Fitting a nanobody to a plant cytochrome P450

The surface covered by this nanobody was a largely hydrophobic stretch of a flowering-plant cytochrome P450, where helices meet strands bearing aromatic side chains, with the end of the chain close by. Every structure and outcome here was computed, and no affinity was measured.

The target: MFVAGVDTMSLTLEWAFSLLVNNPDKLHKARSEIDSHVQGHVLDDSDLTNLPYLHCIIHETLRLYPAAPLLLPHASSEDCTVGGYNIPRGTILFTNIWGIHRDPKVWEEPTTFIPERFEDVHGEREMGIKFSPFGVGRRSCPGAGMSMRMLPLALGTLIQCFEWERVGREQVEMDEHSTGVTMPKAMPLVAMCKPRSNMVNALSQI

The starting nanobody: DVQLQASGGGSVQAGGSLRLSCVASQNLSNFLFLGWYRQVPGSQRERVALILFFLILYAGSVEGRFTISRDNAKNSIYLQMNNLKPEDSAVYYCRAIGLGDYWGQGTQVTVSS

A model of the two together, with the target as the first chain:
Amino acid sequence: MFVAGVDTMSLTLEWAFSLLVNNPDKLHKARSEIDSHVQGHVLDDSDLTNLPYLHCIIHETLRLYPAAPLLLPHASSEDCTVGGYNIPRGTILFTNIWGIHRDPKVWEEPTTFIPERFEDVHGEREMGIKFSPFGVGRRSCPGAGMSMRMLPLALGTLIQCFEWERVGREQVEMDEHSTGVTMPKAMPLVAMCKPRSNMVNALSQI
Amino acid sequence: DVQLQASGGGSVQAGGSLRLSCVASQNLSNFLFLGWYRQVPGSQRERVALILFFLILYAGSVEGRFTISRDNAKNSIYLQMNNLKPEDSAVYYCRAIGLGDYWGQGTQVTVSS
């Protein structure tokens, strides 16, 4: 039984696995990528550059379920004009990246889980404002570099080492619960999980 | 850089109990594997207990007697050791594996018969 923790990386992992158990063809594709590039050991940081589809899954998960959907609020440091409006110093600004990431003018089938849409993209910076899971500009999330390394390591290890199945025949609930600046699932992920038989030896060596 | 500080070792008579603690310098959510290992001089380090998210593995020789746990608020990993035997005497090391692989400095456990 998998139960996600309370930090933002654990929230993203829970969303990613919820998406994958609802889309078993994408889960199988990720597993096949890992199995073909990582043999005889539990995957580690040095393997991650060989796993582009795993990274596509993470990007698409963050598009649909960003860790901070309104980003951290910022107060303007000076009076300024934006879009013809006078913005006094100290105005608190929010960015609705949940809405930007789901805009049908920007994304084809914006609510559908399609990791393949990121296969031809060479990094988050090429997407600009339309894909901003950690923000853009001077106030971007300070932990983005660590998260982009730890997320694929965690997700890849869990895919590599375990079989994952839904409990029953119904899809995992994908509703959000508003809790301030983060967006946890309204219903925690509950799934069947057991070690893969071909990973028993590799796990014993840890 | 990650540092792990192990403590809680000591001398105890057979049948007694000890609780080992390991404090990490980072949030425990930064790691995938958290564990306790032990080493008798002249032997290789052996795994005693391991946490991988929800999965907990124990060495057969300690199953039912030892319990590994974690407290994320305190960045701490624990090993509760009950019904200790002279064979449990060793230096105990905590380990955390994430992007890197980190070991504590060890804490001596001595069980007298």
């Amino acid at each position: 039984m998998f139960v996600a923790g309370v930090d933002t990386m654990s929230l993203t992992l829970e969303w990613a696995f919820s998406l994958l158990v609802n889309n078993p063809d994408k889960l199988h594709k990720a597993r096949s990528e890992i199995d073909s590039h990582v043999q005889g050991h539990v995957l580690d940081d040095s393997d991650l550059t060989n796993l582009p589809y795993l990274h596509c899954i993470i990007h698409e998960t963050l598009r649909l379920y960003p860790a901070a959907p309104l980003l951290l609020p910022h107060a303007s440091s000076e009076d300024c004009t934006v879009g013809g409006y006078n913005i006094p110093r100290g105005t608190i600004l929010f960015t609705n990246i949940w809405g930007i990431h789901r805009d049908p003018k920007v994304w084809e089938e914006p609510t559908t889980f399609i990791p393949e849409r990121f296969e031809d993209v060479h990094g988050e910076r090429e997407m600009g404002i339309k894909f901003s899971p950690f923000g853009v500009g001077r106030r971007s999330c300070p932990g983005a570099g660590m998260s982009m390394r730890m997320l694929p390591l965690a997700l890849g290890t869990l895919i590599q080492c375990f079989e994952w199945e839904r409990v029953g025949r119904e899809q995992v609930e994908m509703d959000e619960h508003s809790t301030g600046v983060t967006m946890p699932k309204a219903m925690p992920l509950v799934a069947m999980c057991k070690p893969r038989s071909n990973m028993v030896n590799a796990l014993s060596q840890i | 850089d990650v540092q792990l500080q192990a403590s809680g070792g000591g001398s105890v008579q057979a049948g007694g109990s000890l609780r080992l603690s390991c404090v990490a310098s980072q949030n425990l959510s930064n790691f995938l594997f958290l564990g306790w290992y032990r080493q008798v001089p002249g032997s290789q380090r052996e795994r005693v207990a391991l946490i991988l998210f929800f999965l907990i593995l124990y060495a057969g020789s300690v199953e039912g007697r030892f319990t590994i746990s974690r407290d994320n608020a305190k960045n701490s990993i624990y090993l509760q050791m009950n019904n200790l035997k002279p064979e449990d005497s060793a230096v105990y090391y905590c380990r955390a594996i994430g992007l890197g692989d980190y070991w504590g400095q060890g804490t001596q456990v001595t069980v007298s018969s």

Numbering is sequential along each chain rather than following an antibody scheme. Each variant was built on and compared with the best design so far, called the template. Substitutions always refer to the binder.

1. S29→R replaced a CDR1 serine that hydrogen-bonded to target D7. Due to this substitution, the predicted interaction was reinforced, and the variant became the template. The arginine only grazed target M9 and S10, and some packing elsewhere disappeared, so the contacts did not explain the gain.

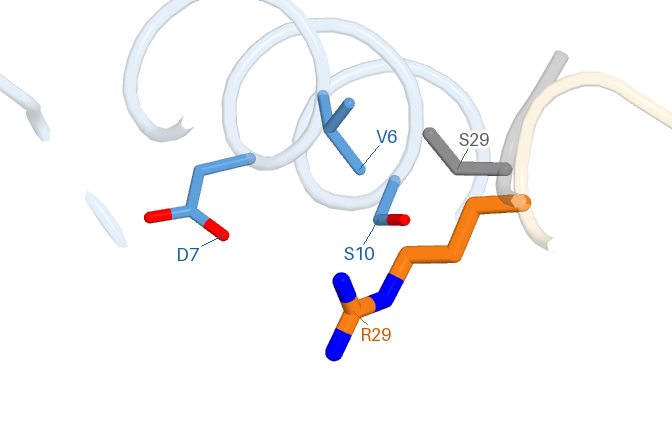
S29→R near target V6, D7 and S10, with the old side chain gray, the new one orange and target residues blue. Here and below, any dashes link polar atoms that lie close in one sampled model; the discussion ignores those that don't recur across predictions.

2. L52→I + F54→W + R95→G altered two CDR2 residues, L52 against target C161 and F162 and F54 against target F162, W164 and C193, plus a CDR3 arginine that brushed target I206. Following these substitutions, the binder was predicted to bind far more weakly. No reliable pose emerged. Tryptophan may have been too bulky for the phenylalanine's niche, though it was not tested alone.

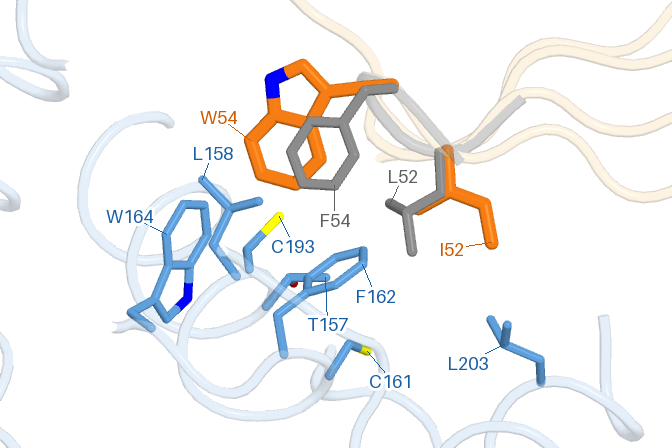
F54→W and L52→I on the template's pose, near target F162, W164 and C193.

3. R29→V + N30→Y + F33→K + L55→W changed two lightly engaged CDR1 residues, along with F33, which lay against target V42, L203 and I206, and L55, against target F162 and M199. Relative to the template, this made a much poorer predicted binder, with no dependable placement. Putting a charged lysine among hydrophobic neighbours was one plausible cost.

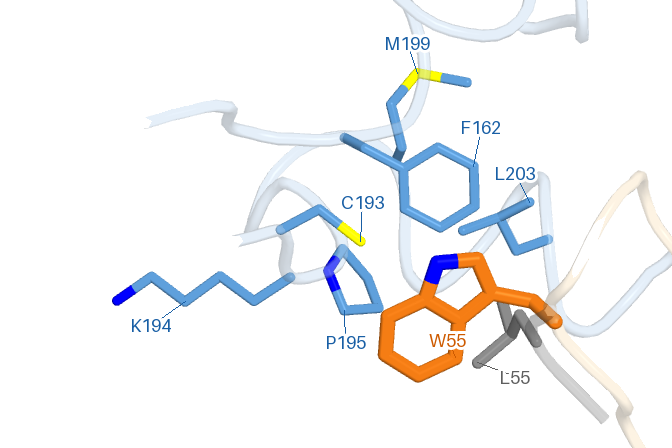
L55→W near target F162, P195 and M199.

4. In R29→S + N30→L + F53→L + I56→T, the outgoing F53 rested on target L158, R29 and N30 made glancing contacts, and I56 had no steady partner. Predicted binding remained comparable, and the template was kept. L53 touched target L13 and L158, and L30 met target M146, while binder F54 lost target F162 and C193. Gains and losses may have cancelled.

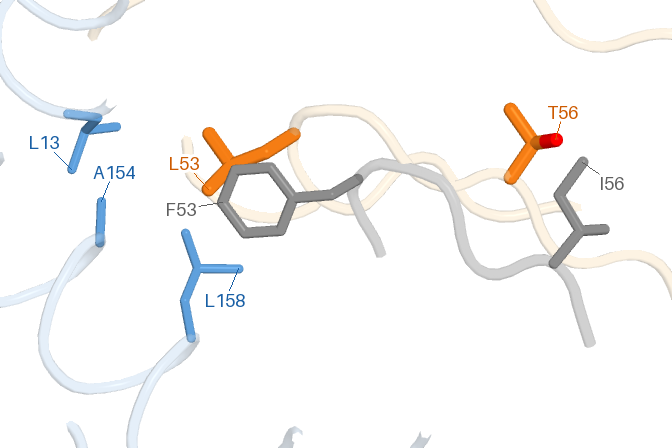
F53→L and I56→T, with target L13, A154 and L158.

5. N30→F + L32→T + L55→M + G98→E replaced leucines lying on target L153 and A154 (L32) and on target F162 and M199 (L55). N30 and G98 only skimmed target M150 and L153, respectively. Due to these substitutions, the modelled interaction was severely undermined, leaving no trustworthy pose. Glutamate at 98 may have been unwelcome near the target's acidic D44 and D45.

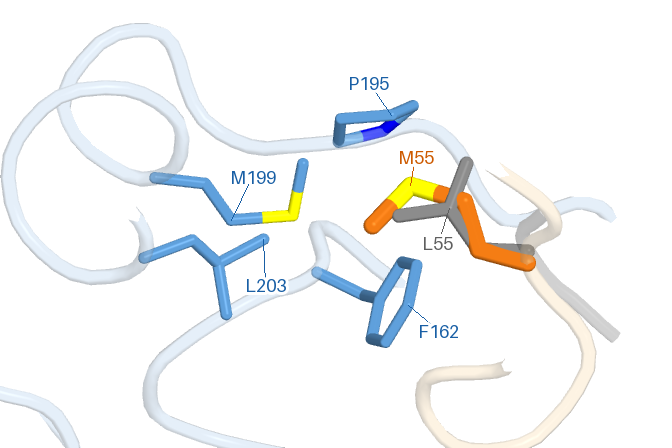
L55→M on the template's pose, near target F162, P195 and M199.

6. N27→F + L50→I + L57→V + G98→I involved L50, which sat on target I206, two residues that grazed target L203 (L57) and L153 (G98), and the unengaged N27. Following the change, the binder was expected to bind much more weakly and could not be placed with confidence. Three of the new side chains branch close to the backbone, which might have strained the loops.

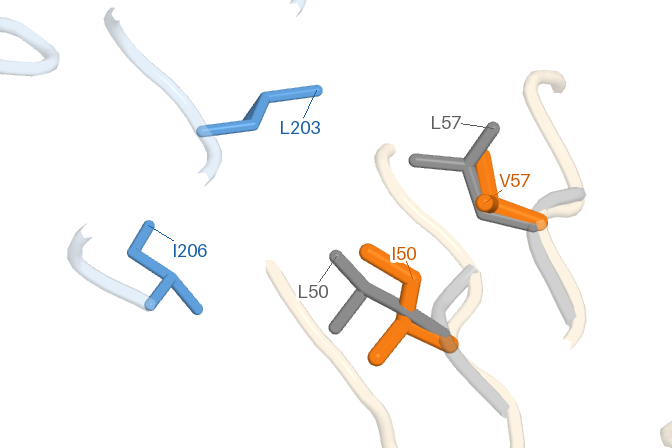
L50→I and L57→V on the template's pose, beside target L203 and I206.

7. L50→W + F53→R + L99→T exchanged three hydrophobic contacts: L50 with target I206, F53 with target L158, and CDR3's L99 with target R149 and M150. Relative to the template, the result was a far poorer predicted binder without a credible pose. Arginine was probably ill suited to the nonpolar surface at target L158, though either other substitution could have contributed.

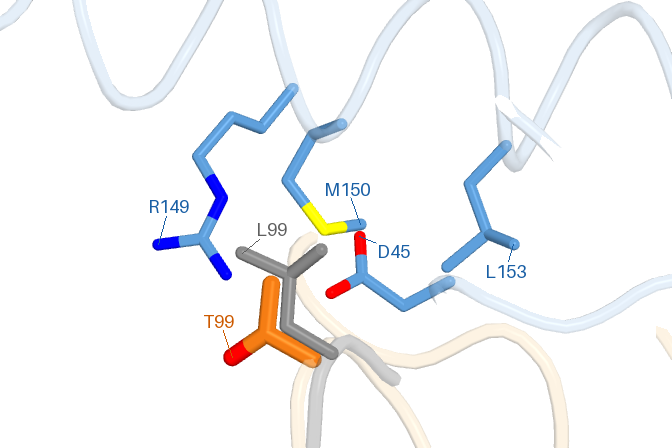
L99→T on the template's pose, near target D45, R149, M150 and L153.

8. L50→F + L52→G + L57→M + R95→Q replaced L50 on target I206, L52 on target C161 and F162, and two residues at the fringe of target L203 and I206. Predicted binding deteriorated sharply, and no convincing pose was found. Glycine at 52 would remove a packing side chain and loosen CDR2, a possible cause among several.

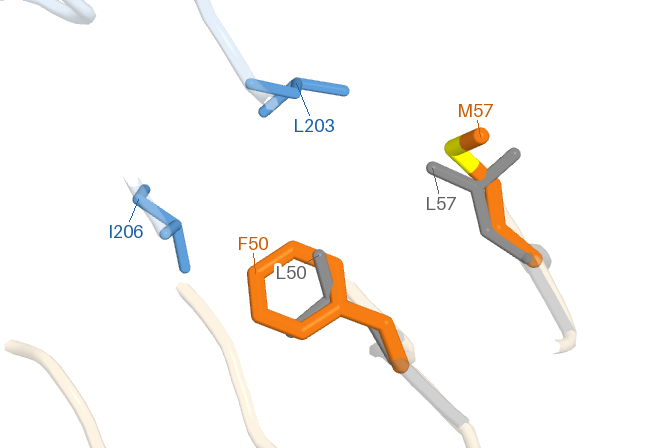
L57→M and L50→F on the template's pose, beside target L203 and I206.

9. F53→L + L55→Y + I97→K changed the residues resting on target L158 (F53), on target F162 and M199 (L55), and on target I206 (I97). Due to these substitutions, the predicted interaction was reinforced, and all three were carried forward. L53 kept target L158, Y55 lay against target F162 and P195, and K97 just reached target D44. An aromatic ring beside proline and a positive charge near aspartate both made chemical sense, but this variant could not apportion the credit.

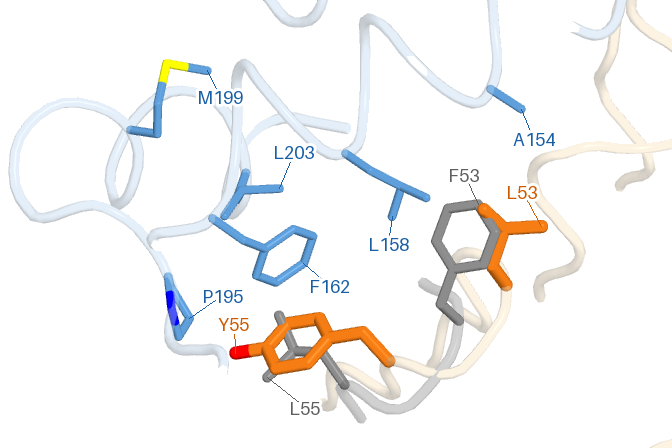
L55→Y and F53→L, with target L158, F162 and P195.

10. Y55→L put leucine back in place of the tyrosine touching target F162 and P195. Following this reversal, the binder was predicted to bind more weakly, so tyrosine stayed. Leucine held target F162 but not P195, and neighbouring binder F54 lost target F2. This isolated a benefit of tyrosine over leucine, probably from its reach to the proline. Tryptophan and methionine had been tried here only alongside other substitutions.

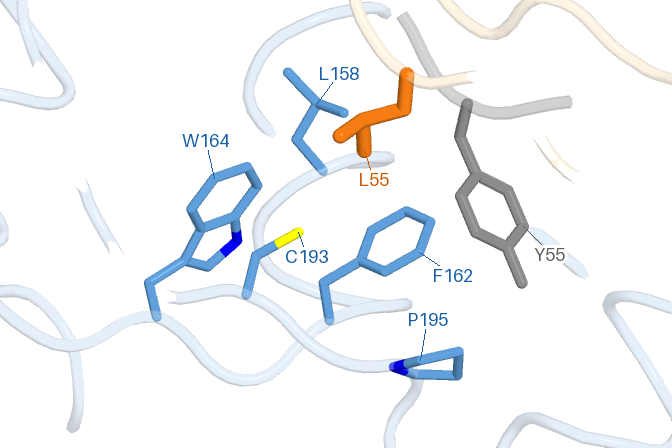
Y55→L near target F162 and P195.

11. R29→L + F33→Y + L34→V + L99→M removed an arginine that by now formed a salt bridge with target D7. F33 touched target I206, L34 had no steady contact, and L99 lay on target D45, R149 and M150. Relative to the template, this made a better predicted binder, and it became the new template. L29 settled against target M146, Y33 and M99 kept their predecessors' partners, and V34 remained unengaged. Binder L53 also gained target A154. Added hydrophobic packing may have outweighed the lost salt bridge.

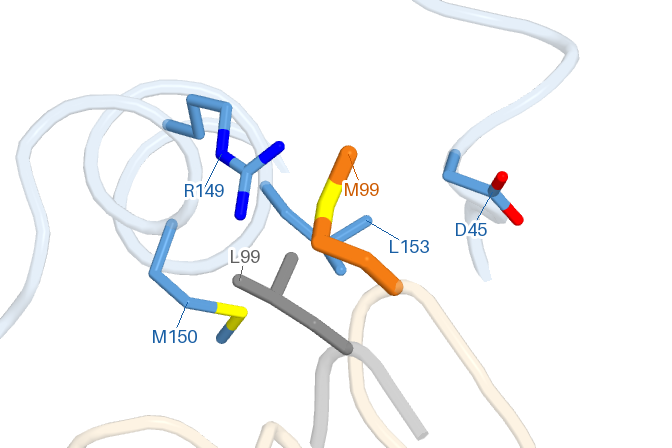
L99→M among target D45, R149, M150 and L153.

12. L29→I + F31→I + R95→T + G98→I changed the leucine on target M146 and three residues with only faint contacts, at target M150 (F31), I206 (R95) and the patch around D45 (G98). Predicted binding deteriorated greatly. I29 lay against target D7 instead of M146, I98 pressed on target M150, and binder Y33 lost target I206. Bulk in place of the glycine may have pushed the loops out of position.

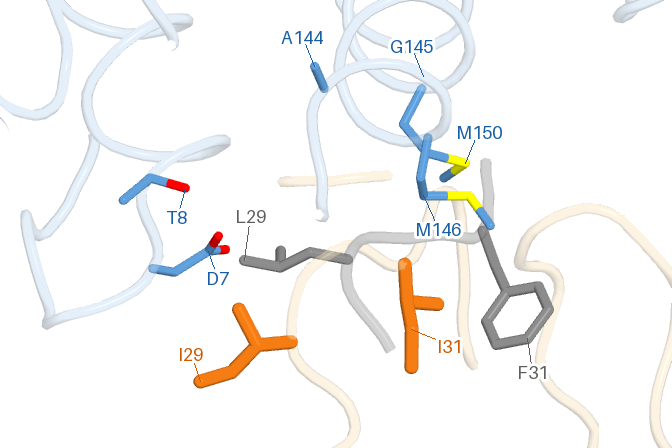
L29→I and F31→I, with target D7, M146 and M150.

13. L29→M + F31→Y + Y33→N + L52→G altered the contacts with target M146 (L29), M150 (F31, lightly), I206 (Y33), and T157 and F162 (L52). Due to these substitutions, the computed interaction was badly undermined, and the pose became uncertain. Shrinking both 33 and 52 probably stripped away too much packing surface.

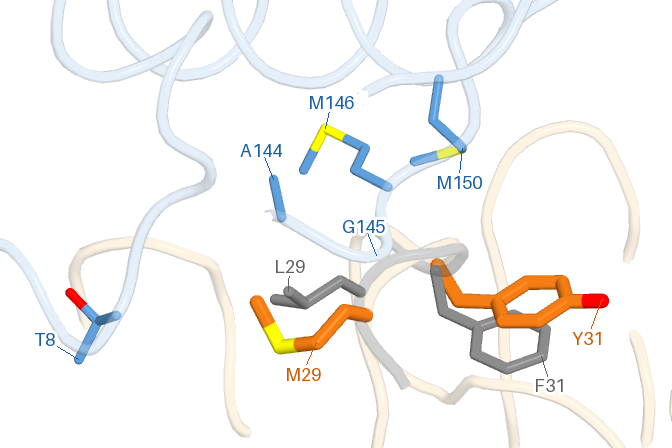
L29→M and F31→Y on the template's pose, near target M146 and M150.

14. L29→S + L32→Y + L57→R replaced leucines on target M146 (L29), L153 and T157 (L32), and I206 (L57). Following these substitutions, the binder was predicted to bind far more weakly. S29 only brushed target M9, Y32 lay on target M150, L153 and A154, and R57 found no steady partner. Binder L50 also lost target I206, so thinner hydrophobic cover of that residue and of target M146 was a likely cost.

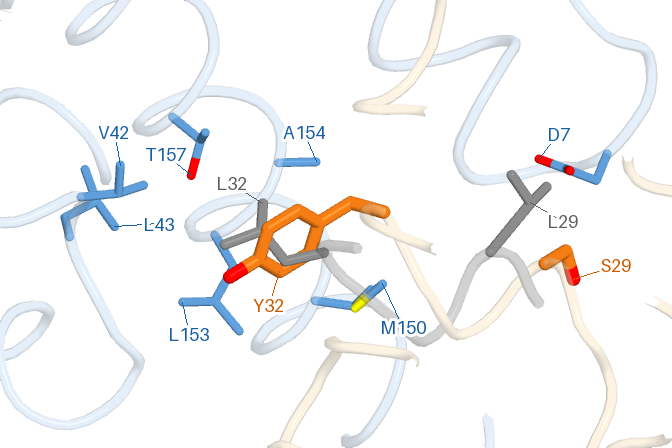
L32→Y and L29→S, with target D7, M150, L153 and A154.

15. Y33→P + K97→Y + G98→A replaced the tyrosine on target I206, a lysine now salt-bridged to target D44 and D45, and the glycine skimming that same acidic patch. Relative to the template, this made a much poorer predicted binder. The pose shifted: Y97 hydrogen-bonded to the backbone of target V42 and A98 to that of target D45, but P33 hardly reached target I206, and binder L32 left target L153 and T157. The new contacts apparently could not repay the lost charge pairing and packing.

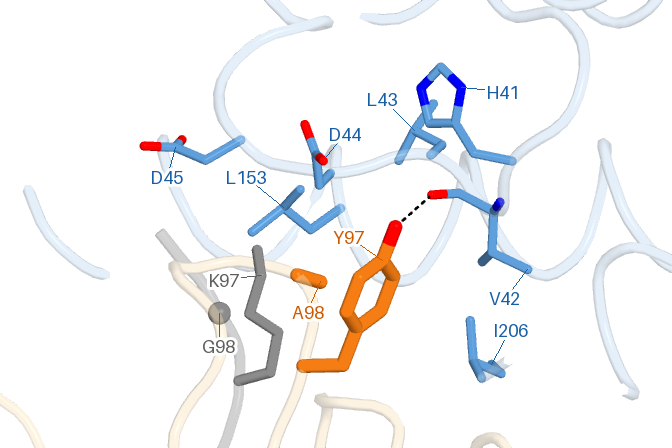
K97→Y and G98→A near target V42, D44, D45 and I206.

16. L32→D put an acid in place of the leucine lying on target L153 and T157. Predicted binding remained comparable, and the template kept its leucine. Aspartate retained both contacts and added a hydrogen bond to target T157, which may have offset the lost hydrophobicity.

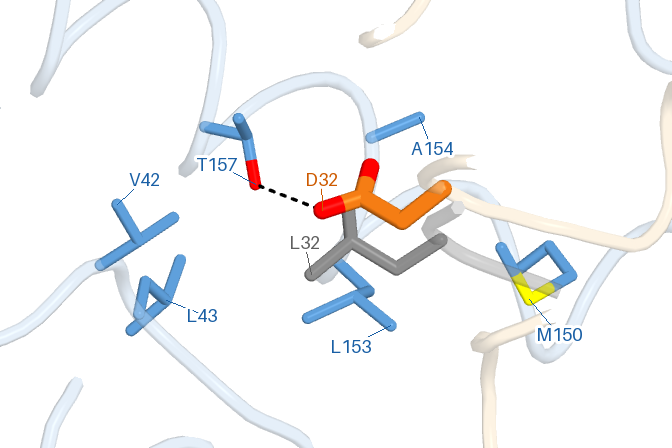
L32→D beside target L153 and T157.

The best design was variant 11, which differed from the start by S29→L + F33→Y + L34→V + F53→L + L55→Y + I97→K + L99→M. Its predicted binding was far better than the starting nanobody's, although confidence in the modelled interface was only moderate.

Its sequence: DVQLQASGGGSVQAGGSLRLSCVASQNLLNFLYVGWYRQVPGSQRERVALILLFYILYAGSVEGRFTISRDNAKNSIYLQMNNLKPEDSAVYYCRAKGMGDYWGQGTQVTVSS

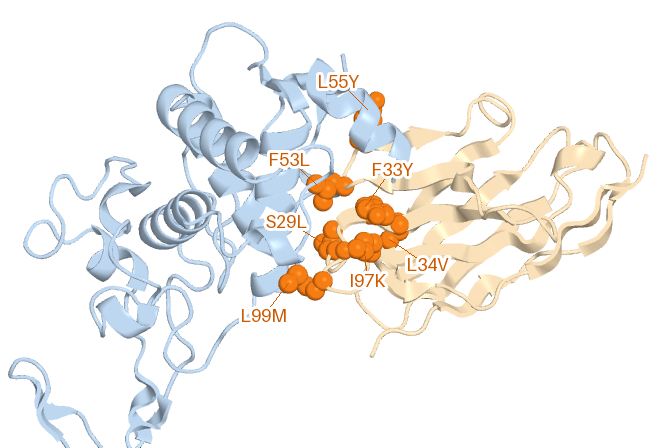
The final complex, with the target pale blue, the binder pale orange and side chains that differ from the start as orange spheres.

The predictions favored a hydrophobic CDR2 at the heart of the interface: leucines at 52 and 53 over target T157, L158 and F162, phenylalanine at 54 among target F2, F162, W164 and C193, and tyrosine at 55 reaching target P195. That tyrosine had the most direct support, having been tested alone. Around this core, the favored design covered target I206 with Y33, L50 and L57, while framework R47 hydrogen-bonded to the nearby target backbone. It also placed leucine at 29 on target M146, lysine at 97 against target D44 and D45, and methionine at 99 along target R149 and M150. Position 32 accepted either leucine or aspartate.

The predictions disfavored variants that shrank 33 or 52, put arginine at 53 or 57, or replaced L50, R95 or G98. All of those substitutions came in groups, so they are cautions rather than individually established limits.